Scientist: Which surface does this nanobody cover on its target, a SnoaL-like domain-containing protein from Salinicoccus?

The target sequence is MTNNNEMIDTADRWIEYCNEQDLEGLAGITAEELEVHGPKGTATIDKTGLKEWMERANLKLETFEHYARDNKVVMGQHGIWLDTNGAVKGEQDVYTVLVFDREKVGALGRFDDKEQAFDVTGLEEGDRIR

The starting binder is QVQLQESGGGLVQAGGSLRLSCAASGRTSSSTITGWFRQAPGKEREFVAAVTKFLGTTYNADSVKGRFTISRDNAKNTVSLQMNSLKPEDTAVYYCAAARDVNGDNNDAEYWGQGTQVTVSS

Folding the sequences together gives this model.
């Protein structure tokens, strides 16, 4: 249980770094090569790619639930997308998957619903921590 | 440098099975994706299947879906391709490959193995 709580604390910090647009903080807990799962396939990005992704996103995520087992975390999140003036462009719930390589995030996936995130990770409702 | 070594090829009758293996050695690769391509005589090399390192997500070409299964053993740093219900049109040289992305039929790889022959007889 301590490992799951520590992993979730790191996952929350990872999200906070994204929300704050803190590249150095984010890169410090992300693997040098981040595996990113998307709807059309998977890509590997380095620190330059991470910087570009973070700068384009202009998005705020508020996590309302966490699931964890082994080296995987699924987060249910309320997402708010902002324009350059800080006005809301859109909102939706998303499910973010992080897979850890030791103490760092090695893979990222974002899904429209919990079932998809569970299918990819093998996690289930009983793995809820918070 | 990453070196990829295939094994498990051979001659098999139609309807049969083979299991290919790919062992990676050498320096740590920045590629997180390992897969298989094949090339039949007189044809272009085509994508067969791939698997990702961390999530274990698999991708299969339409021509092999339901018949081929790719899997990864991270402890041994190996990737395997289980090929069932083989057809004569599966005859080809199969290449292990390491890549930074997978999102289509024509994925470029950073590293290639030497290839292993698979021959499926009628």
């Amino acid at each position: 249980m301590t490992n799951n709580n520590e992993m979730i604390d790191t996952a929350d910090r990872w999200i906070e770094y994204c929300n704050e647009q803190d590249l150095e903080g984010l890169a410090g807990i992300t693997a040098e090569e981040l595996e990113v799962h998307g709807p059309k396939g998977t890509a590997t990005i380095d620190k330059t790619g991470l910087k570009e992704w973070m700068e384009r996103a202009n998005l705020k995520l508020e996590t309302f639930e966490h699931y964890a087992r082994d080296n995987k975390v699924v987060m249910g999140q309320h997402g708010i997308w902002l324009d350059t003036n800080g006005a809301v462009k859109g909102e939706q719930d998303v499910y973010t998957v992080l897979v850890f390589d030791r103490e760092k995030v090695g893979a990222l996936g974002r899904f429209d619903d919990k079932e998809q995130a569970f299918d990819v990770t093998g996690l289930e409702e009983g793995d809820r921590i918070r | 440098q990453v070196q990829l070594q295939e094994s498990g090829g051979g001659l098999v009758q139609a309807g049969g099975s083979l299991r290919l293996s790919c062992a990676a050695s050498g320096r740590t690769s920045s590629s997180t994706i390992t897969g298989w391509f094949r090339q039949a005589p007189g044809k272009e090399r085509e994508f067969v299947a791939a698997v990702t390192k961390f999530l274990g997500t698999t991708y299969n070409a339409d021509s092999v879906k339901g018949r081929f299964t790719i899997s990864r053993d991270n402890a041994k740093n190996t990737v395997s391709l289980q090929m069932n219900s083989l057809k004569p049109e599966d005859t080809a040289v199969y290449y292990c490959a390491a890549a930074r992305d997978v999102n289509g039929d024509n994925n470029d790889a950073e590293y290639w193995g030497q290839g292993t022959q698979v021959t499926v007889s009628s």

Colleague: Mostly strands and adjoining loops. Numbering each chain sequentially, without an antibody scheme, the binder's CDR1 meets target Glu33, Thr42 and Thr44. CDR2 hydrogen-bonds to target Glu35 and Thr42 and covers a patch around His37, Val99, Ala107 and Val120. CDR3 pairs its backbone with the target strand from Thr42 to Thr44. Every structure and binding outcome here comes from computation, with nothing measured.

Scientist: Taking the start as the reference, does the binder attach better after Y59V+R100N?

Colleague: No, it is predicted to attach far less well. In the reference, CDR2 Tyr59 rests on target Gly41 and hydrogen-bonds to Thr42, while CDR3 Arg100 forms a salt bridge with Glu33 and bonds to Thr44. Valine has no hydroxyl and asparagine no charge, but without a reliable pose, neither can be singled out.

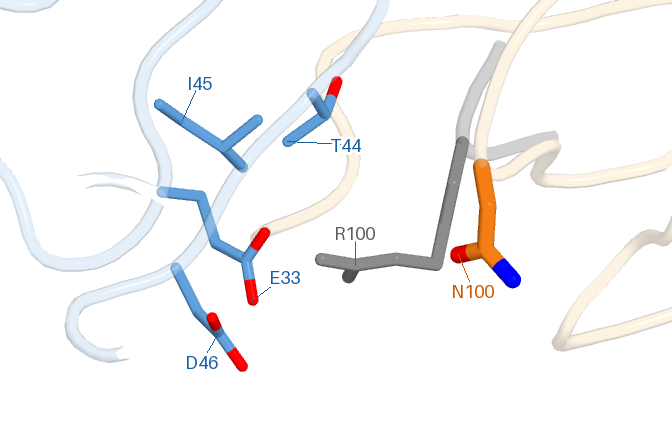
R100N near target Glu33, Thr44, Ile45 and Asp46, with the old side chain gray, the new one orange and target residues blue. Here and below, any dashes link polar atoms that lie close in one sampled model; the discussion ignores those that don't recur across predictions.

Scientist: Suppose A99L is present. Is this a poorer binder?

Colleague: No, a better one in the predictions, and it becomes the reference. The binder's Ala99, in CDR3, has no steady contact, and leucine only grazes target Thr44. Binder Thr32 and Ile33 gain packing on target Glu35 and Ala43, while Arg100 loses a hydrogen bond to Thr44. The benefit may be indirect, with leucine adjusting how the loops sit.

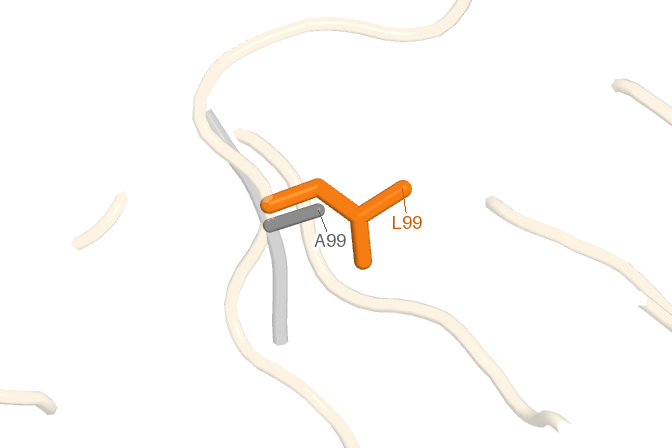
A99L, with no target residue close enough to draw.

Scientist: Is T52L+D101G an improvement or a regression?

Colleague: A large predicted regression, with no dependable pose. CDR2 Thr52 hydrogen-bonds to target Glu35 and packs on Thr42, and the binder's CDR3 Asp101 lies against Ala43. Leucine cannot make that bond and glycine may loosen the loop, so either could be responsible.

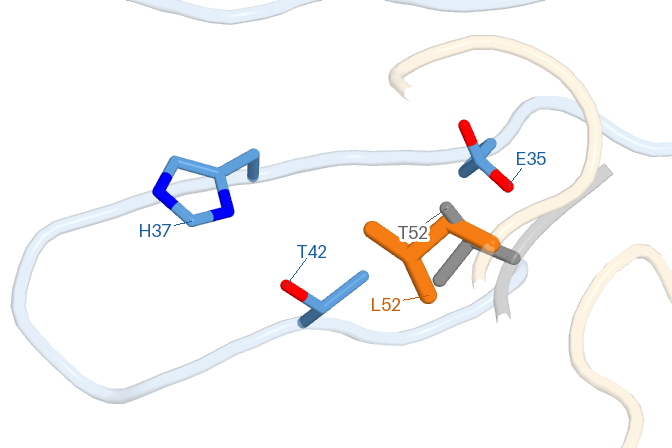
T52L beside target Glu35, His37 and Thr42.

Scientist: Does Y59M make the binder attach better?

Colleague: No, modelled attachment is much weaker. Methionine keeps none of tyrosine's contacts with target Gly41 and Thr42, and binder Thr32 slips off Glu35. This lone substitution suggests that the site needs the ring, the hydroxyl or both.

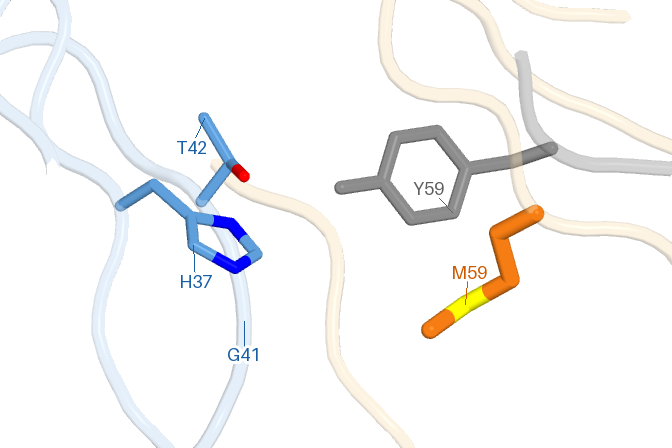
Y59M near target His37, Gly41 and Thr42.

Scientist: Would L55V make it a poorer binder?

Colleague: Yes, a poorer one by prediction. CDR2 Leu55 packs on target His37, Val99 and Val120. Valine keeps the backbone bond to Glu35 but no longer reaches Val99. Despite small packing gains at binder Thr52 and Tyr59, the shorter side chain probably underfills this patch.

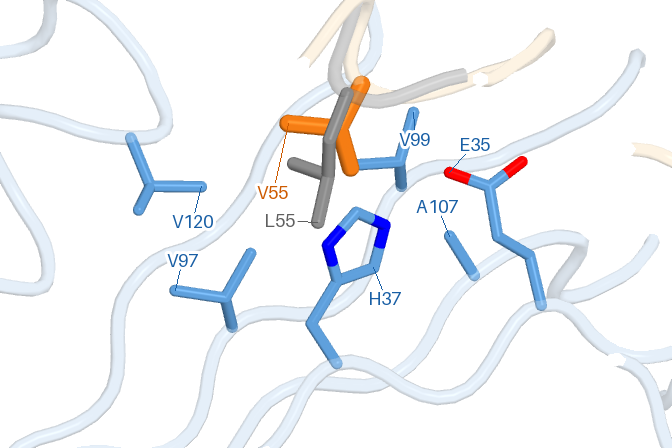
L55V among target Glu35, His37, Val97, Val99, Ala107 and Val120.

Scientist: Where does L55K+L99Y stand against the reference?

Colleague: It is a large computed regression, and no trustworthy pose emerges. Lysine would bring a charge to the valines that binder Leu55 covers, and tyrosine adds bulk where Leu99 only brushes target Thr44. Both are plausible causes.

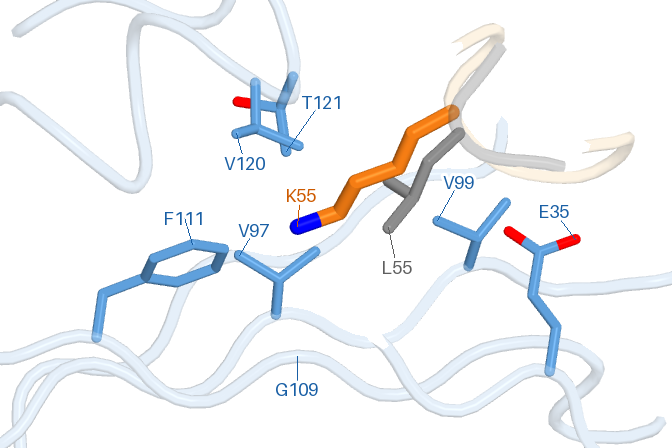
L55K laid onto the earlier design's pose, near target Glu35, Val97, Val99 and Val120.

Scientist: Is attachment better after S31I+Y59T?

Colleague: No, it is expected to be weaker. CDR1 position 31 has no steady contact as either residue. Threonine at 59 retains a hydroxyl but seems too short to carry it to target Thr42, and it loses Gly41 too. New packing by binder Thr52 and Leu55 on Glu35, and Thr57 on Val120, may soften the loss.

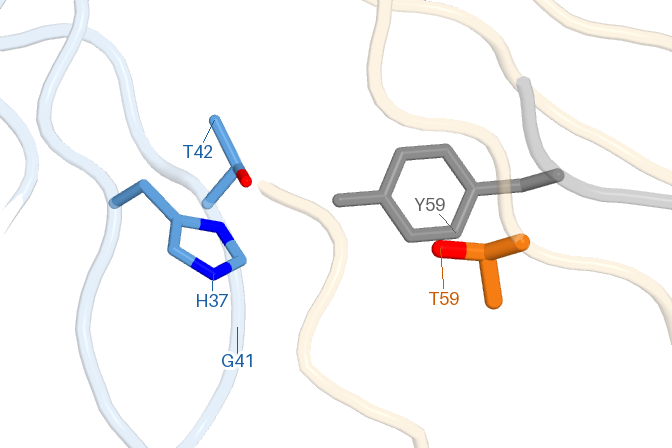
Y59T near target His37, Gly41 and Thr42.

Scientist: Suppose the design has Y59N+R100S. Is it poorer?

Colleague: Yes, far poorer in the model. Serine preserves the backbone pairing of binder position 100 with target Thr44, but asparagine loses all of Tyr59's contacts. Binder Thr57 picks up a bond to Thr42, while Thr32 loses its bond to Thr44. Losing tyrosine is the likelier cause, though the pair cannot establish that.

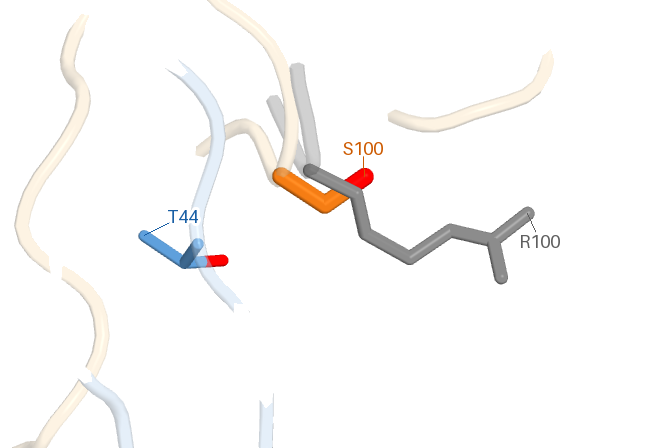
R100S beside target Thr44.

Scientist: Does L55F+N103Y count as an improvement or a regression?

Colleague: A predicted improvement, and both substitutions enter the reference. Phenylalanine keeps leucine's contacts and adds packing on target Glu35, Val97, Ala107, Leu108 and Gly109. In CDR3, Asn103 only skims target Lys40 and Gly41, whereas tyrosine lies against both and Thr42. Broad rings appear to suit these surfaces, where glycines leave room, but the credit cannot be divided.

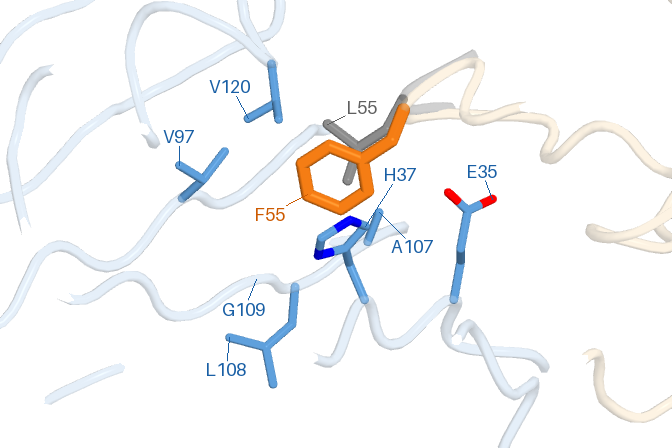
L55F among target Glu35, His37, Val97, Ala107, Leu108, Gly109 and Val120.

Scientist: Does the binder attach better with F54H?

Colleague: No, predicted attachment is about as before, so Phe54 stays. At this CDR2 position, both rings pack on target Glu35, Val99, Asp101, Gly106 and Ala107, and the backbone bond to Glu35 persists. A flat shape may matter more than hydrophobicity at this partly acidic spot.

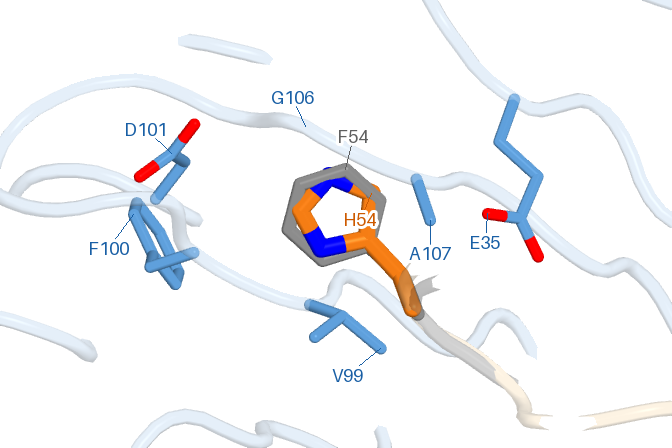
F54H beside target Glu35, Val99, Asp101, Gly106 and Ala107.

Scientist: Would F54K+D101L leave it a poorer binder?

Colleague: Yes, much poorer, as computed. Lysine bonds to the backbone of target Gly106 but gives up the ring's packing on target Val99 and Asp101. Leucine at binder position 101 still touches Ala43. Binder Tyr59 loses its bond to the Thr42 backbone, and Tyr103 leaves Gly41. The missing ring may matter, but so may the other substitution.

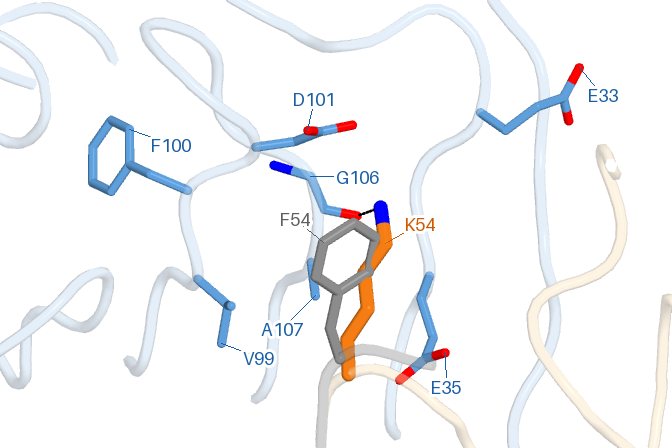
F54K near target Glu35, Val99, Asp101, Gly106 and Ala107.

Scientist: For binding, is L99Y+Y103W a step forward or back?

Colleague: A long step back in the predictions. Tyrosine at binder position 99 finds no steady contact. Tryptophan trades Tyr103's packing on target Lys40, Gly41 and Thr42 for a bond to the Lys40 backbone, and binder Ile33 and Asp101 both leave Ala43. The extra bulk may disturb how CDR3 lies.

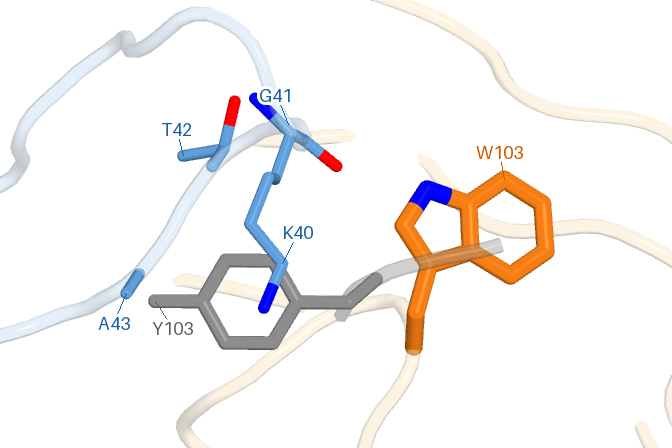
Y103W near target Lys40, Gly41, Thr42 and Ala43.

Scientist: After T32Q+F55K, does it attach better?

Colleague: No, it is predicted to attach far less well, and its placement is uncertain. CDR1 Thr32 fits between target Glu35 and Thr44, bonding to the latter, and glutamine may be too long there. Lysine again puts a charge on the largely nonpolar patch, now in place of Phe55.

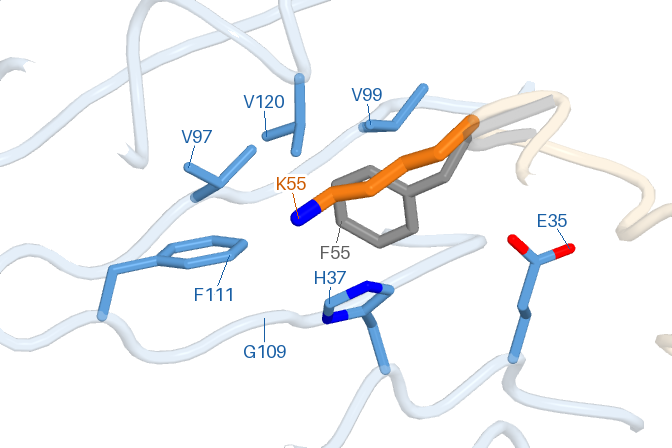
F55K laid onto the earlier design's pose, near target Glu35, His37, Val97, Val99 and Val120.

Scientist: Suppose T52S+F55Y is present. Does the binder become poorer?

Colleague: Yes, far poorer by prediction. Serine keeps the bond to target Glu35 but loses threonine's packing on Thr42. Tyrosine retains most of Phe55's packing and adds bonds to the backbone of target Val97, Leu108 and Gly109. The contacts hardly explain so large a drop, though burying a hydroxyl may cost more than those bonds repay.

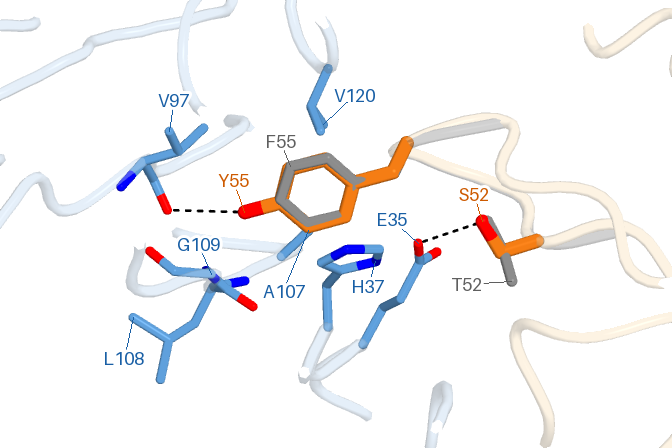
F55Y and T52S, with target Glu35, His37, Val97, Leu108 and Gly109 among the residues drawn.

Scientist: Is R27G+Y59S an improvement or a regression?

Colleague: A large modelled regression. Glycine removes the salt bridge that CDR1 Arg27 makes with target Glu33 in the reference, and serine loses Tyr59's hold on Gly41 and Thr42. Binder Arg100 takes up a bridge to Glu33, but binder Glu110 also comes near that acid, which may add repulsion.

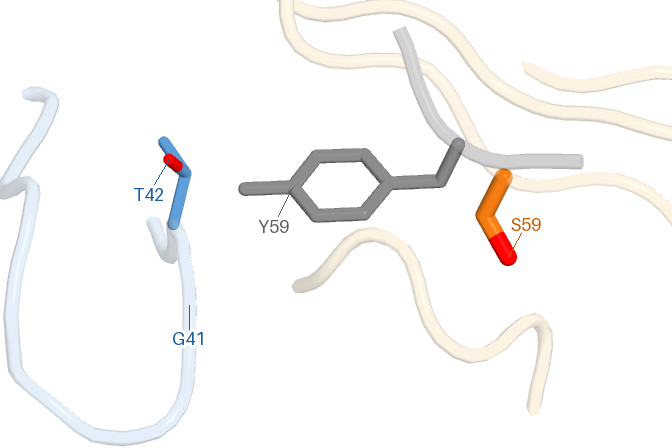
Y59S near target Gly41 and Thr42.

Scientist: Does Y59S+Y103A help it attach?

Colleague: No, expected attachment is far weaker. Both binder tyrosines cover target Gly41 and Thr42, and neither small replacement makes steady contact. Binder Ile33 also leaves Thr42, so this stretch of the target probably loses much of its cover.

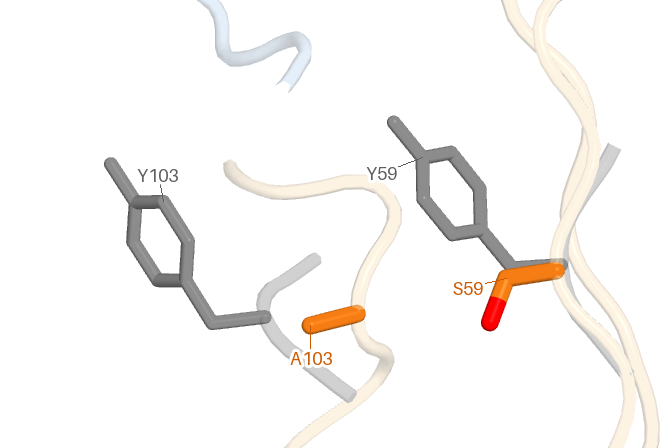
Y103A and Y59S, with the old binder laid onto the new pose and no target residue close enough to draw.

Scientist: Would the binder be poorer with F55K+D101G?

Colleague: Yes, much poorer in the predictions, with no credible pose. Lysine replaces the ring covering the target's valines, and glycine removes the binder side chain resting on Ala43. Every design with Lys55 lacks a reliable pose, which suggests charge is unwelcome there, although each carries a second substitution.

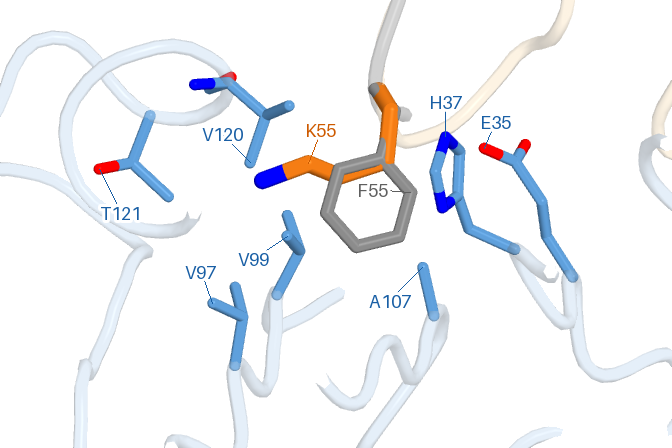
F55K laid onto the earlier design's pose, near target Glu35, His37, Val97, Val99, Ala107 and Val120.

Scientist: And is S30K+S31I an improvement or a regression?

Colleague: A predicted improvement, and both substitutions are kept. CDR1 Ser30 only grazes target Glu33, whereas lysine packs against it and forms a salt bridge. Binder Arg27 now pairs with Glu32, Arg100 bridges to Glu33 and Thr32 packs on Thr44, though Ile33 leaves Ala43. Charge matching is the likely explanation, but an indirect effect of Ile31, which has no steady contact, cannot be excluded.

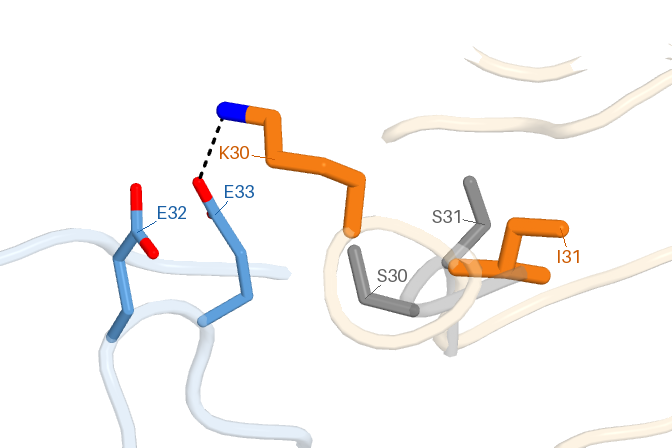
S30K and S31I near target Glu32 and Glu33.

Scientist: Which design comes out best overall?

Colleague: That one, combining S30K+S31I+L55F+A99L+N103Y. It is predicted to bind far better than the start, with a confidently modelled interface.

Its sequence is QVQLQESGGGLVQAGGSLRLSCAASGRTSKITITGWFRQAPGKEREFVAAVTKFFGTTYNADSVKGRFTISRDNAKNTVSLQMNSLKPEDTAVYYCAALRDVYGDNNDAEYWGQGTQVTVSS

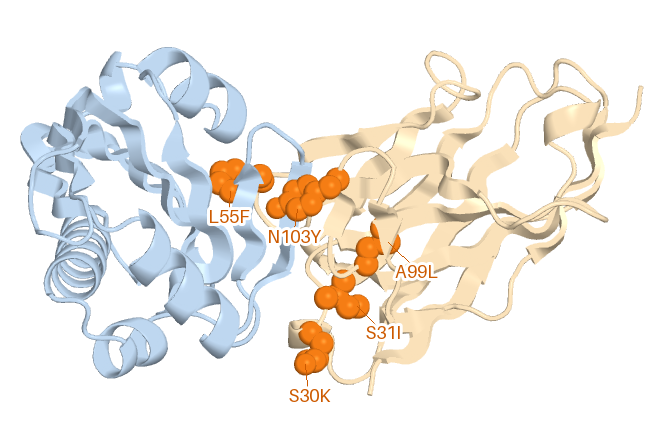
The final complex, with the target pale blue, the binder pale orange and side chains that differ from the start as orange spheres.

Scientist: So what does this target want from a binder?

Colleague: The predictions favor rings at the center and positive charge at the acidic edge. Binder Phe55 fills the patch around target His37, Val97, Val99 and Val120, while position 54 accepts phenylalanine or histidine. Tyr59 and Tyr103 cover the target's Gly41 and Thr42, with Tyr59 also supplying hydrogen bonds. Binder Arg27, Lys30 and Arg100 meet target Glu32 and Glu33.

They also favor keeping binder Thr32 and Thr52 as compact hydrogen-bonding residues, Leu99 as likely loop support, and the backbone bonds from CDR2 to target Glu35 and from CDR3 to Thr42 and Thr44. The clearest things to avoid are replacing Tyr59 and shrinking position 55. On weaker evidence from paired substitutions, the predictions also disfavor lysine at binder position 54 or 55, tyrosine at 55 or 99, glycine at 101 and tryptophan at 103.